# Fitting an antibody Fv to a replication associated protein from Staphylococcus haemolyticus

The site on this Staphylococcus haemolyticus replication associated protein poses a mixed chemical problem: its helices and loops interleave aliphatic side chains with acidic and basic ones. A binder has to cover the hydrocarbon without stranding the neighbouring charges away from water.

Target sequence: MKSVKEISEELEVSKQTVFNNIKRLNIETVKQDNTSFIKNDVDVEKIIQRVIRNKKKYGFESANVSSEKVKTDNKKKRI

Starting Fv: VH: QVQLVQSGGGVVQPGRSLKLSCLASGYTIGDYSMNWVKQRPGRGLEWIGRIAAGDDTIHYNQDFKDRFTISRDKSKNTLYLQMNSLRPEDTAVYYCARSELISLADWGQGTLVTVSS VL: DIQMTQSPSTLSASVGDRVTITCKASENIIIYLSWYQQKPGKAPKLLIYGASFLETGVPSRFSGSGSGTDFTLTISSLQPDDFATYYCGQSLNLPITFGQGTKVEVK

Modelled complex:
């Protein structure tokens, strides 16, 4: 059983990104102590594959970090 | 273009210290988890540790935790490995590597450290 | 720690051969598996990540498959540039661990 938090950290994306992919795949989650889990490995595999495909498509966005400083620097480069 | 350029190696006697550097270009070093990997001559790869993107949490392979320290200077876009109390078995090429998508996607050229009396 | 075991340790092959290297994990690692190529005096180079995703710039003759504990790297038609040592590595659990390597050499 893998948590959404663990998957997000391992893929270096936000938890919201992982949740969006879970929703798109119609995968069920189990909630324990304020943490969402994926029950089986097949579903974890599907989530990882979809997140990877989407992240490669938008590969110029940096790893998912919560720092406002990092996000500001990325926007400066685009201008 | 992502590049990792390493420096700081050399020949030292047992018990001495070395600090290795890994200069990143083409990205901001704090945005990705960064790793150190050891390869003894003619041998396989051994992960030393990782400094995480964002909060700089550090995880070490237990074999290195008491003697090696990972750090990062974001103002210089540089990753460091401080190696203390060096032993002959620490003789190896040391690589820095950037994590991306559950893999070690980008590697520095390697730095040779030789520990001999 | 998760042990990664590669087979074979050494493989002799000719240009044009189909080459298959296997990697077995001591625990279920789902698809947290990568393949790396290394030539003497050079750094490892990522080939495959997530068990089956081809890294940018890697020739399409390389492919990866598997999930769980059993993984395969395939080179569909070996080229002169492909003589090297190959490593699998898992990133599900820390410490990150690698297979012992497979040397692909000229027959």
């Amino acid at each position: 059983m893998k948590s959404v938090k663990e998957i997000s950290e391992e893929l270096e994306v936000s938890k919201q990104t992982v949740f969006n992919n879970i929703k798109r795949l119609n995968i069920e989650t189990v909630k324990q102590d304020n943490t969402s889990f994926i029950k089986n490995d097949v579903d974890v595999e599907k989530i990882i594959q979809r997140v990877i495909r989407n992240k490669k498509k938008y590969g110029f966005e940096s790893a998912n970090v919560s720092s406002e400083k990092v996000k500001t620097d990325n926007k400066k480069k685009r201008i | 273009q992502v590049q990792l350029v390493q420096s700081g190696g050399g020949v030292v006697q047992p018990g001495r210290s070395l600090k290795l550097s890994c200069l990143a270009s083409g990205y901001t070093i704090g945005d990705y988890s960064m790793n150190w990997v050891k390869q003894r001559p003619g041998r396989g790869l051994e992960w030393i540790g990782r400094i995480a993107a964002g909060d700089d949490t550090i995880h070490y392979n237990q074999d290195f935790k008491d003697r090696f320290t990972i750090s990062r200077d974001k103002s210089k876009n540089t990753l460091y490995l401080q190696m203390n109390s060096l032993r002959p078995e620490d003789t190896a090429v040391y690589y820095c590597a950037r994590s991306e998508l559950i893999s070690l996607a980008d590697w520095g050229q390697g730095t040779l450290v030789t520990v001999s009396s | 720690d998760i042990q990664m075991t590669q087979s074979p340790s050494t493989l002799s092959a000719s240009v044009g051969d189909r080459v298959t290297i296997t990697c077995k994990a001591s625990e279920n690692i789902i698809i947290y598996l990568s393949w790396y190529q290394q030539k003497p005096g050079k750094a490892p180079k990522l080939l495959i990540y997530g068990a089956s995703f081809l890294e940018t710039g890697v020739p399409s003759r390389f492919s990866g498959s598997g999930s769980g504990t059993d993984f395969t790297l395939t080179i569909s038609s070996l080229q002169p540039d492909d003589f090297a040592t190959y490593y699998c590595g898992q990133s599900l659990n820390l410490p990150i661990t690698f297979g012992q390597g497979t040397k692909v050499e000229v027959k």

All structures and effects on binding are computed by a model, not measured. Binder residues carry VH or VL, and unprefixed residues are the target's. Numbering runs sequentially along each chain, not by an antibody scheme. Each design is built on and compared with the template, the best design so far.

## Design 1: VH Y32I, S33L and I102D

In the starting Fv, VH Tyr32 grazes Glu12 and Ser62, VH Ser33 hydrogen-bonds to Glu12, and VH Ile102 rests on Glu10 and Leu11. With these edits, predicted binding falls steeply. No reliable pose emerges. A carboxylate beside Glu10 and the loss of the serine hydroxyl are both plausible liabilities.

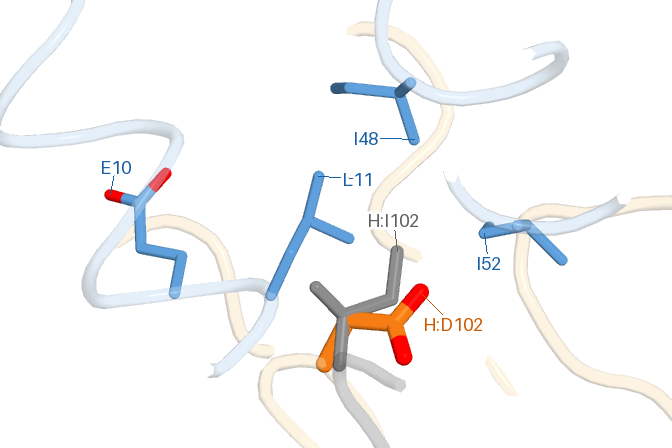
VH I102D, laid onto the earlier pose near Glu10 and Leu11, with the old side chain gray, the new one orange and target residues blue. In every panel, a dashed line is a polar contact in that particular model; the text counts only contacts that most of the models share.

## Design 2: VH D31Y and VL Y49W

VH Asp31 brushes Ser62 and Val65, while framework VL Tyr49 lies against Ile52. Computed against the template, the outcome is strongly negative for binding. The model cannot place the complex with confidence; either larger ring might crowd the interface.

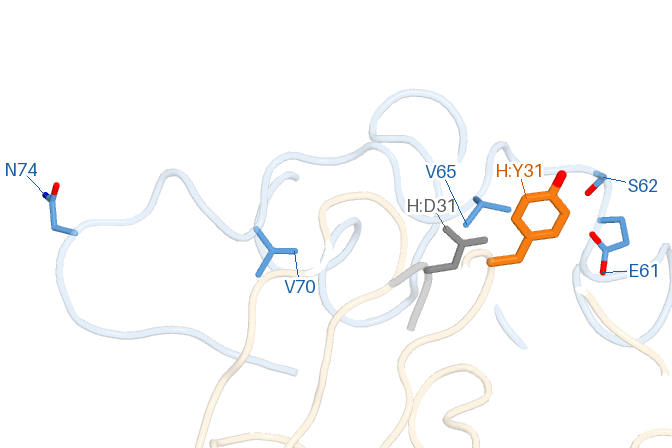
VH D31Y with Glu61, Ser62 and Val65.

## Design 3: VH Y32F and VL Y32F

VH Tyr32 lightly touches Glu12 and Ser62. VL Tyr32 lies on Glu10 and Ile48 and hydrogen-bonds to Glu10. The pair is predicted to be affinity-neutral. In a shifted pose, VH Phe32 still grazes Glu12 and VL Phe32 keeps the packing. A new salt bridge from VH Arg50 to Glu10 may offset the missing hydrogen bond.

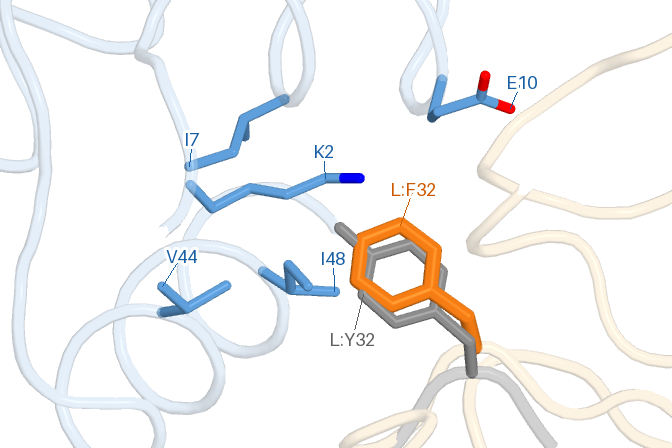
VL Y32F with Lys2, Glu10 and Ile48.

## Design 4: VH S33H and VL I31N

VH Ser33 bonds to Glu12, and VL Ile31, in CDR-L1, covers Glu45, Ile48 and Gln49. In summary, the prediction is a major setback. There is no dependable pose to inspect, but asparagine may suit this hydrocarbon contact poorly, and histidine may be too bulky near Glu12.

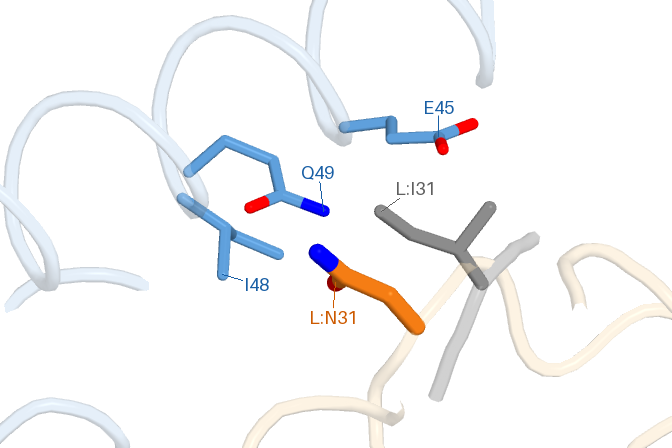
VL I31N with Glu45, Ile48 and Gln49.

## Design 5: VH I102L and VL L94Y

VH Ile102, in CDR-H3, sits on Glu10 and Leu11; VL Leu94, in CDR-L3, has no steady contact. After these edits, the model expects tighter binding, and the design becomes the template. VH Leu102 keeps the same partners, VH Leu101 gains Leu11, and VL Tyr94 makes no lasting contact. Moving the side-chain branch outward may help CDR-H3 settle, though neither edit is isolated.

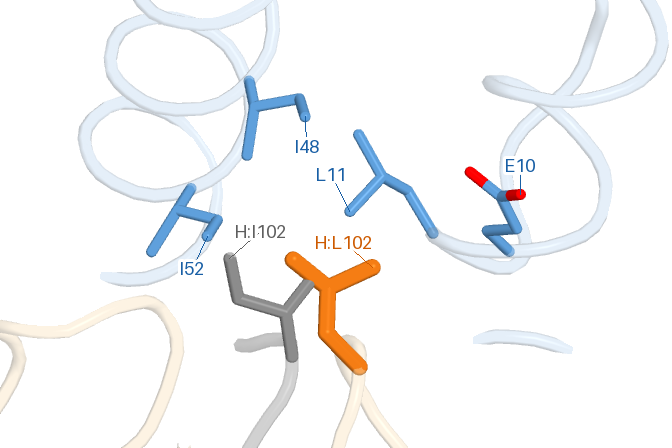
VH I102L with Glu10, Leu11, Ile48 and Ile52.

## Design 6: VL N28M and Y32F

VL Asn28 hydrogen-bonds to Asp41. VL Tyr32 now packs against Lys2, Glu10 and Ile48, still bonded to Glu10. By the model's reckoning, the variant is a much weaker binder. The pose moves, both hydrogen bonds vanish, and VL Phe32 loses Lys2. Since Y32F was tolerated in design 3, the combination or the altered template may be responsible.

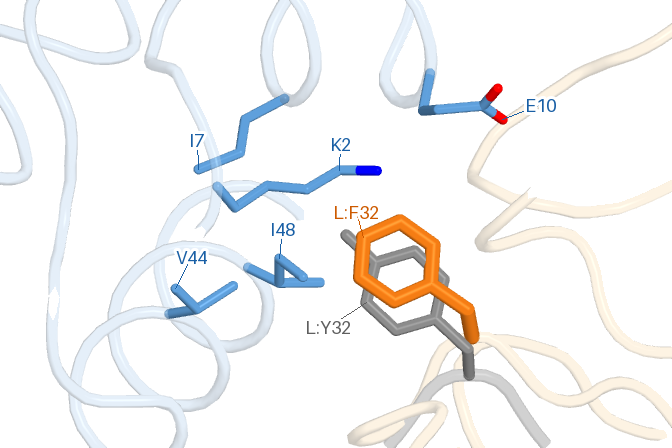
VL Y32F with Lys2, Ile7, Glu10 and Ile48.

## Design 7: VH D31N and L102F

VH Asp31 has no steady partner in this template, and VH Leu102 contacts Glu10 and Leu11. Predicted binding goes down. VH Asn31 reaches Lys75 and VH Phe102 adds Ile48, but the pose shifts. The ring may gain its extra contact at the expense of the overall fit.

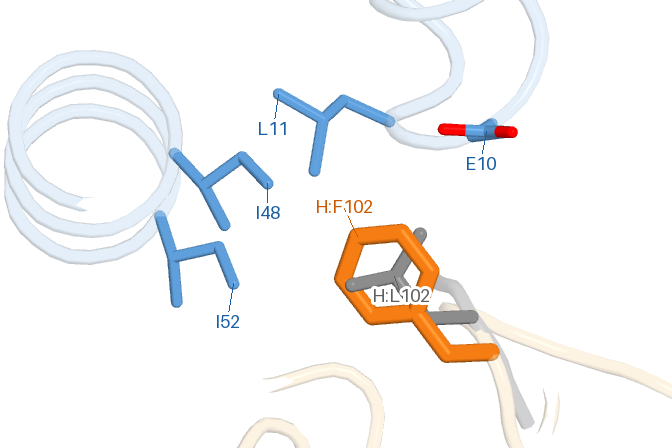
VH L102F with Glu10, Leu11 and Ile48.

## Design 8: VH Y32H and VL L54F

VH Tyr32 leans on Glu12, and VL Leu54 skims Lys56. The computed outcome is flat for binding, so neither edit is kept. VH His32 hydrogen-bonds to Glu12, while VL Phe54 bonds to Lys56 through its backbone, which needs no particular side chain. Exchanging packing for a polar contact at Glu12 seems an even trade.

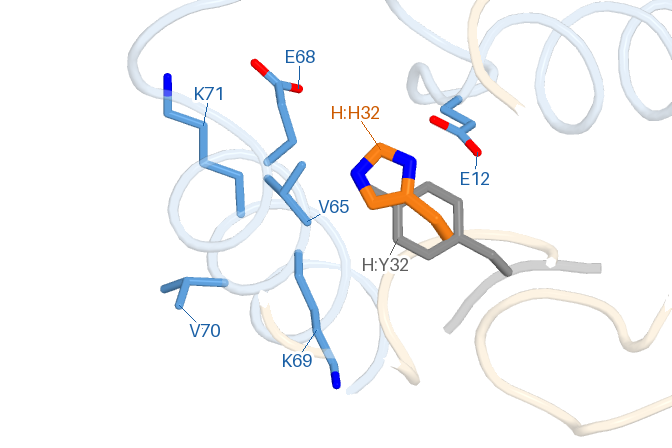
VH Y32H with Glu12, Val65 and Glu68.

## Design 9: VL Y32V and F53W

VL Tyr32 spans Lys2, Glu10 and Ile48, and VL Phe53, in CDR-L2, covers Gln49, Ile52 and Arg53. The model marks the pair as strongly affinity-reducing. In a displaced pose, VL Trp53 bonds to Gln49 and lies along Ile52, Arg53 and Lys56, whereas VL Val32 only grazes Ile48. Valine is probably too short to replace the ring.

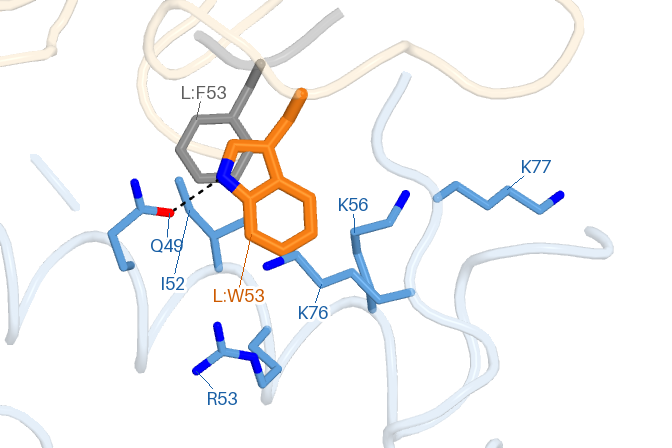
VL F53W with Gln49, Ile52, Arg53 and Lys56.

## Design 10: VH L101R, VL N28Y and F53M

VH Leu101 contacts Leu11 and Lys55, VL Asn28 bonds to Asp41, and VL Phe53 lies over Gln49, Ile52 and Arg53. The predicted result is a large setback. As the pose shifts, VH Arg101 merely brushes Glu10, VL Tyr28 loses the hydrogen bond, and VL Met53 gives up Arg53. Any of these losses could contribute.

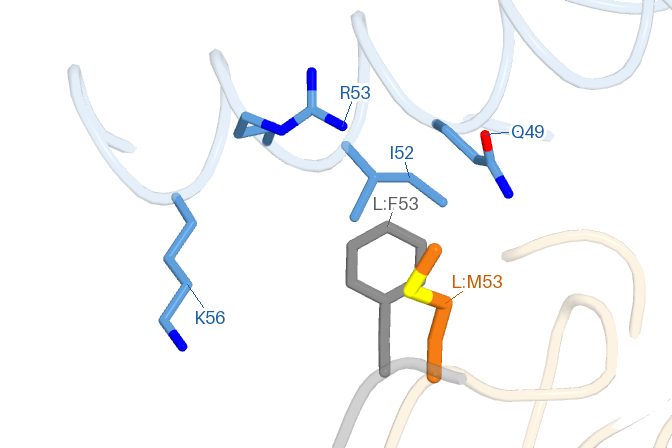
VL F53M with Gln49, Ile52 and Arg53.

## Design 11: VL I30K and I31S

VL Ile30 covers Asp41, Val44 and Glu45, and VL Ile31 covers Glu45 and Ile48. After the edits, the Fv is expected to bind far more loosely. No credible pose is found. Although lysine might seem suited to the nearby acids, this helix face apparently needs nonpolar cover.

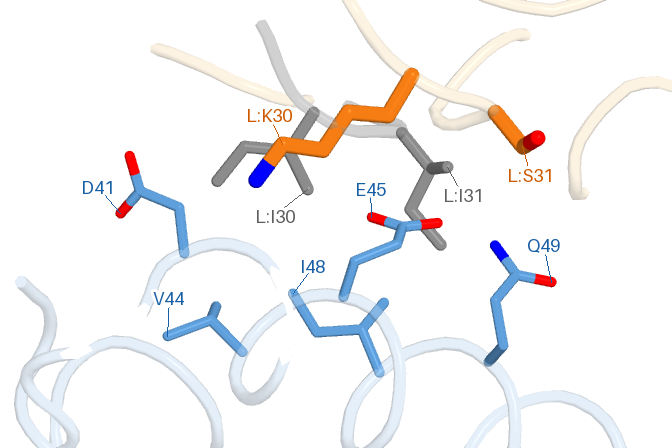
VL I30K and I31S with Asp41, Val44, Glu45 and Ile48.

## Design 12: VH D31H and VL Y32N

VH Asp31 lacks a regular contact, while VL Tyr32 both packs and hydrogen-bonds around Glu10. The model judges this variant much weaker than the template. VH His31 skims Ala63 and Val65. VL Asn32 retains the Glu10 bond but loses the packing, including Ile48, which suggests that the bond cannot substitute for the ring.

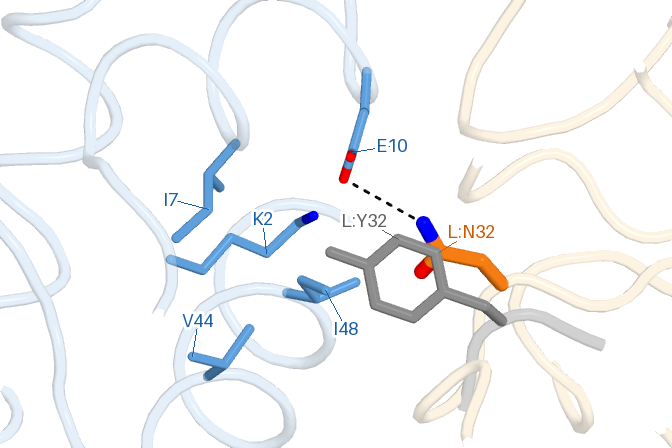
VL Y32N with Lys2, Glu10 and Ile48.

## Design 13: VH L101R and VL Y49N

VH Leu101 touches Leu11 and Lys55, and VL Tyr49 rests on Ile52. Modelled binding drops sharply. The pose changes and VL Asn49 hardly reaches Ile52. VH Arg101 makes a backbone hydrogen bond to Glu12 but brings positive charge close to Lys55, a likely source of repulsion.

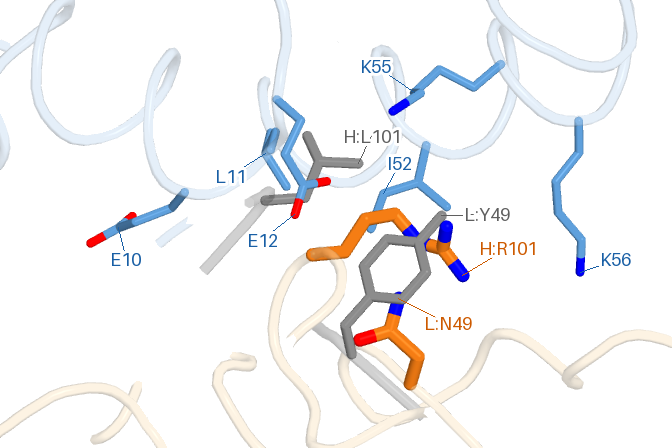
VH L101R and VL Y49N with Glu12, Ile52 and Lys55.

## Design 14: VH D31N, VL Y32P and Y49T

VH Asp31 has no consistent partner, VL Tyr32 engages Lys2, Glu10 and Ile48, and VL Tyr49 meets Ile52. The computed outcome is heavily negative. The complex rearranges: VH Asn31 grazes Glu12, VL Thr49 contacts Ile52 and Lys56, and VL Pro32 only brushes Gln49 and Ile52. A new salt bridge from VL Glu55 to Lys56 apparently cannot repay the disruption of CDR-L1.

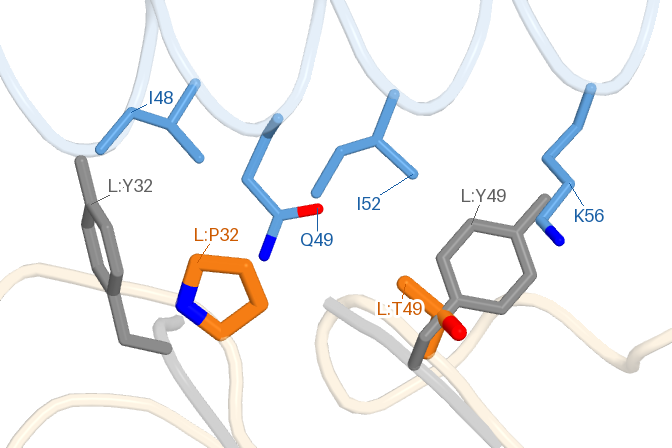
VL Y32P and Y49T near Ile48, Ile52 and Lys56, with the old binder laid onto the new pose.

## Design 15: VL N28L and Y49N

VL Asn28 bonds to Asp41, and VL Tyr49 packs against Ile52. The prediction is affinity-neutral, and the template stands. VL Leu28 has no steady contact and VL Asn49 only skims Ile52, but VH Leu101 moves from Leu11 to Ile52, perhaps compensating. This tolerance points to VH L101R as the likelier liability in design 13.

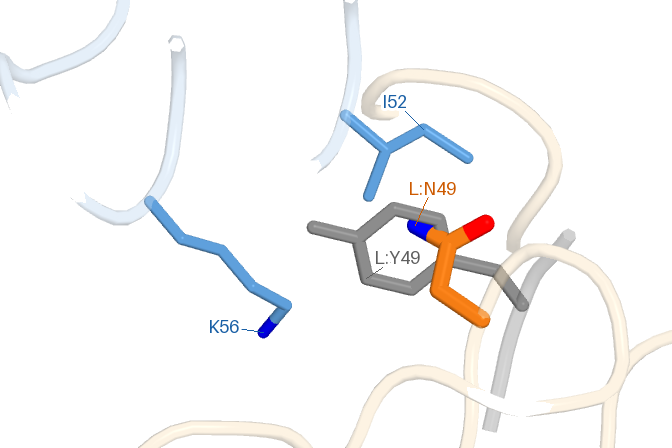
VL Y49N with Ile52 and Lys56.

## Design 16: VH D31N, VH Y32K and VL Y32T

VH Asp31 holds no steady contact, VH Tyr32 rests on Glu12, and VL Tyr32 reaches Lys2, Glu10 and Ile48. Overall, the model predicts a severe setback. In a shifted pose, VH Asn31 grazes Glu12, VH Lys32 approaches Lys55, and VL Thr32 scarcely meets Ile48. Charge repulsion and the missing VL ring may both count.

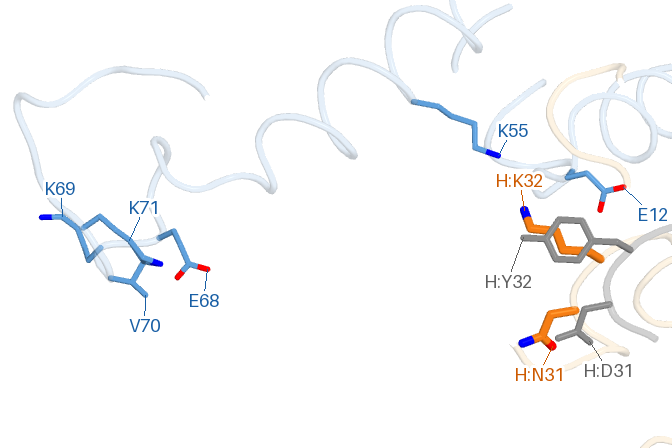
VH Y32K and D31N with Glu12, Lys55 and Glu68.

## Design 17: VH G54Q, VH L101Q and VL L92Y

VH Gly54, in CDR-H2, has no steady contact; VH Leu101 touches Leu11 and Lys55, and VL Leu92 touches Lys2. After these edits, binding is predicted to tighten, making this the template. VH Gln54 brushes Asn64, VH Gln101 stays on Lys55, and VL Tyr92 adds a backbone hydrogen bond to its Lys2 packing. VH Glu100 gains a salt bridge to Lys55, and VH Ser33 bonds to Glu12. Neutral glutamine plausibly suits Lys55 better than arginine does, but the credit cannot be divided.

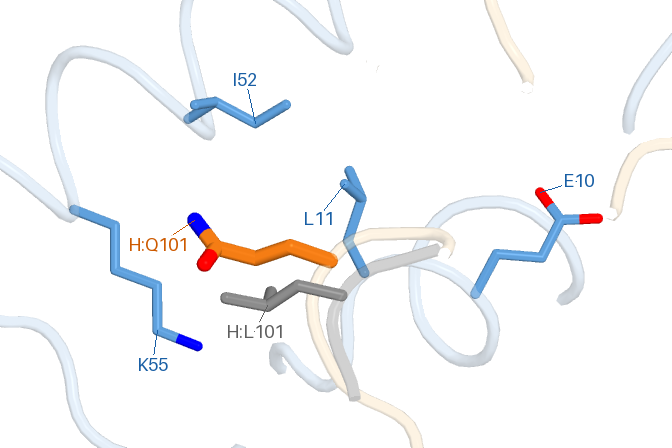
VH L101Q with Glu10, Leu11 and Lys55.

## Design 18: VH S33G and E100G

VH Ser33 hydrogen-bonds to Glu12, and VH Glu100 pairs with Lys55. By the model's reckoning, the variant is a stronger binder, and both edits are kept. The salt bridge goes, and VH Gly100 only grazes Glu10 and Glu12. However, VH Gly33 bonds to Glu12 through its backbone, VH Ser99 packs against Glu12, and VH Gln101 packs on Leu11 and bonds to its backbone. Removing the side chains probably lets the loops approach more closely.

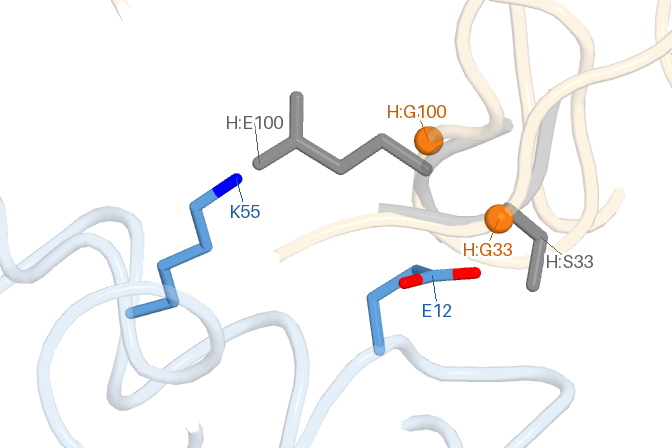
VH E100G and S33G with Glu12 and Lys55.

## What the predictions favor

Design 18 is the best overall, with a confidently modelled interface and predicted binding far above the start. It carries VH S33G, G54Q, E100G, L101Q and I102L, with VL L92Y and L94Y.

Final Fv: VH: QVQLVQSGGGVVQPGRSLKLSCLASGYTIGDYGMNWVKQRPGRGLEWIGRIAAQDDTIHYNQDFKDRFTISRDKSKNTLYLQMNSLRPEDTAVYYCARSGQLSLADWGQGTLVTVSS VL: DIQMTQSPSTLSASVGDRVTITCKASENIIIYLSWYQQKPGKAPKLLIYGASFLETGVPSRFSGSGSGTDFTLTISSLQPDDFATYYCGQSYNYPITFGQGTKVEVK

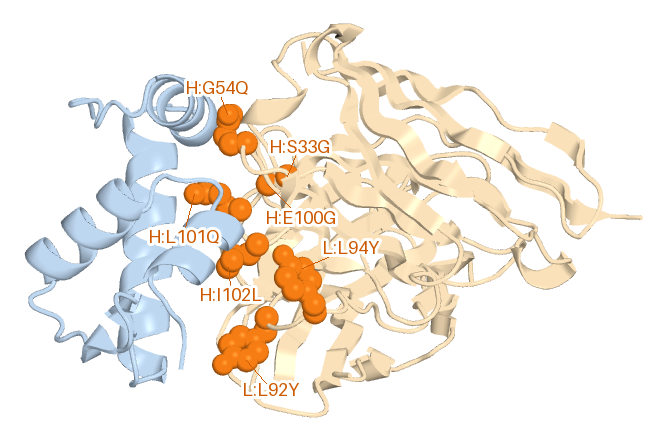
The final complex, with the target pale blue, the binder pale orange and the changed side chains as orange spheres.

On the helical face from Asp41 to Arg53, the predictions favor nonpolar cover: aliphatic VL Ile30 and Ile31, and aromatic VL Phe53. They favor a ring at VL 32 across Glu10 and Ile48, with VL Tyr92 alongside on Lys2. VL Asn28 and Tyr49 make contacts but appear replaceable together.

From Glu9 to Glu12, they favor close approach and hydrogen bonding: glycine at VH 33 and 100, neutral glutamine at VH 101, and leucine at VH 102. VH Arg50 supplies a salt bridge to Glu12 and a bond to the Glu9 backbone.

The features to avoid, all inferred from combined edits, are positive charge near Lys55, bulk at VH 33, aspartate or phenylalanine at VH 102, polar replacements at VL 30 and 31, and small nonaromatic residues at VL 32.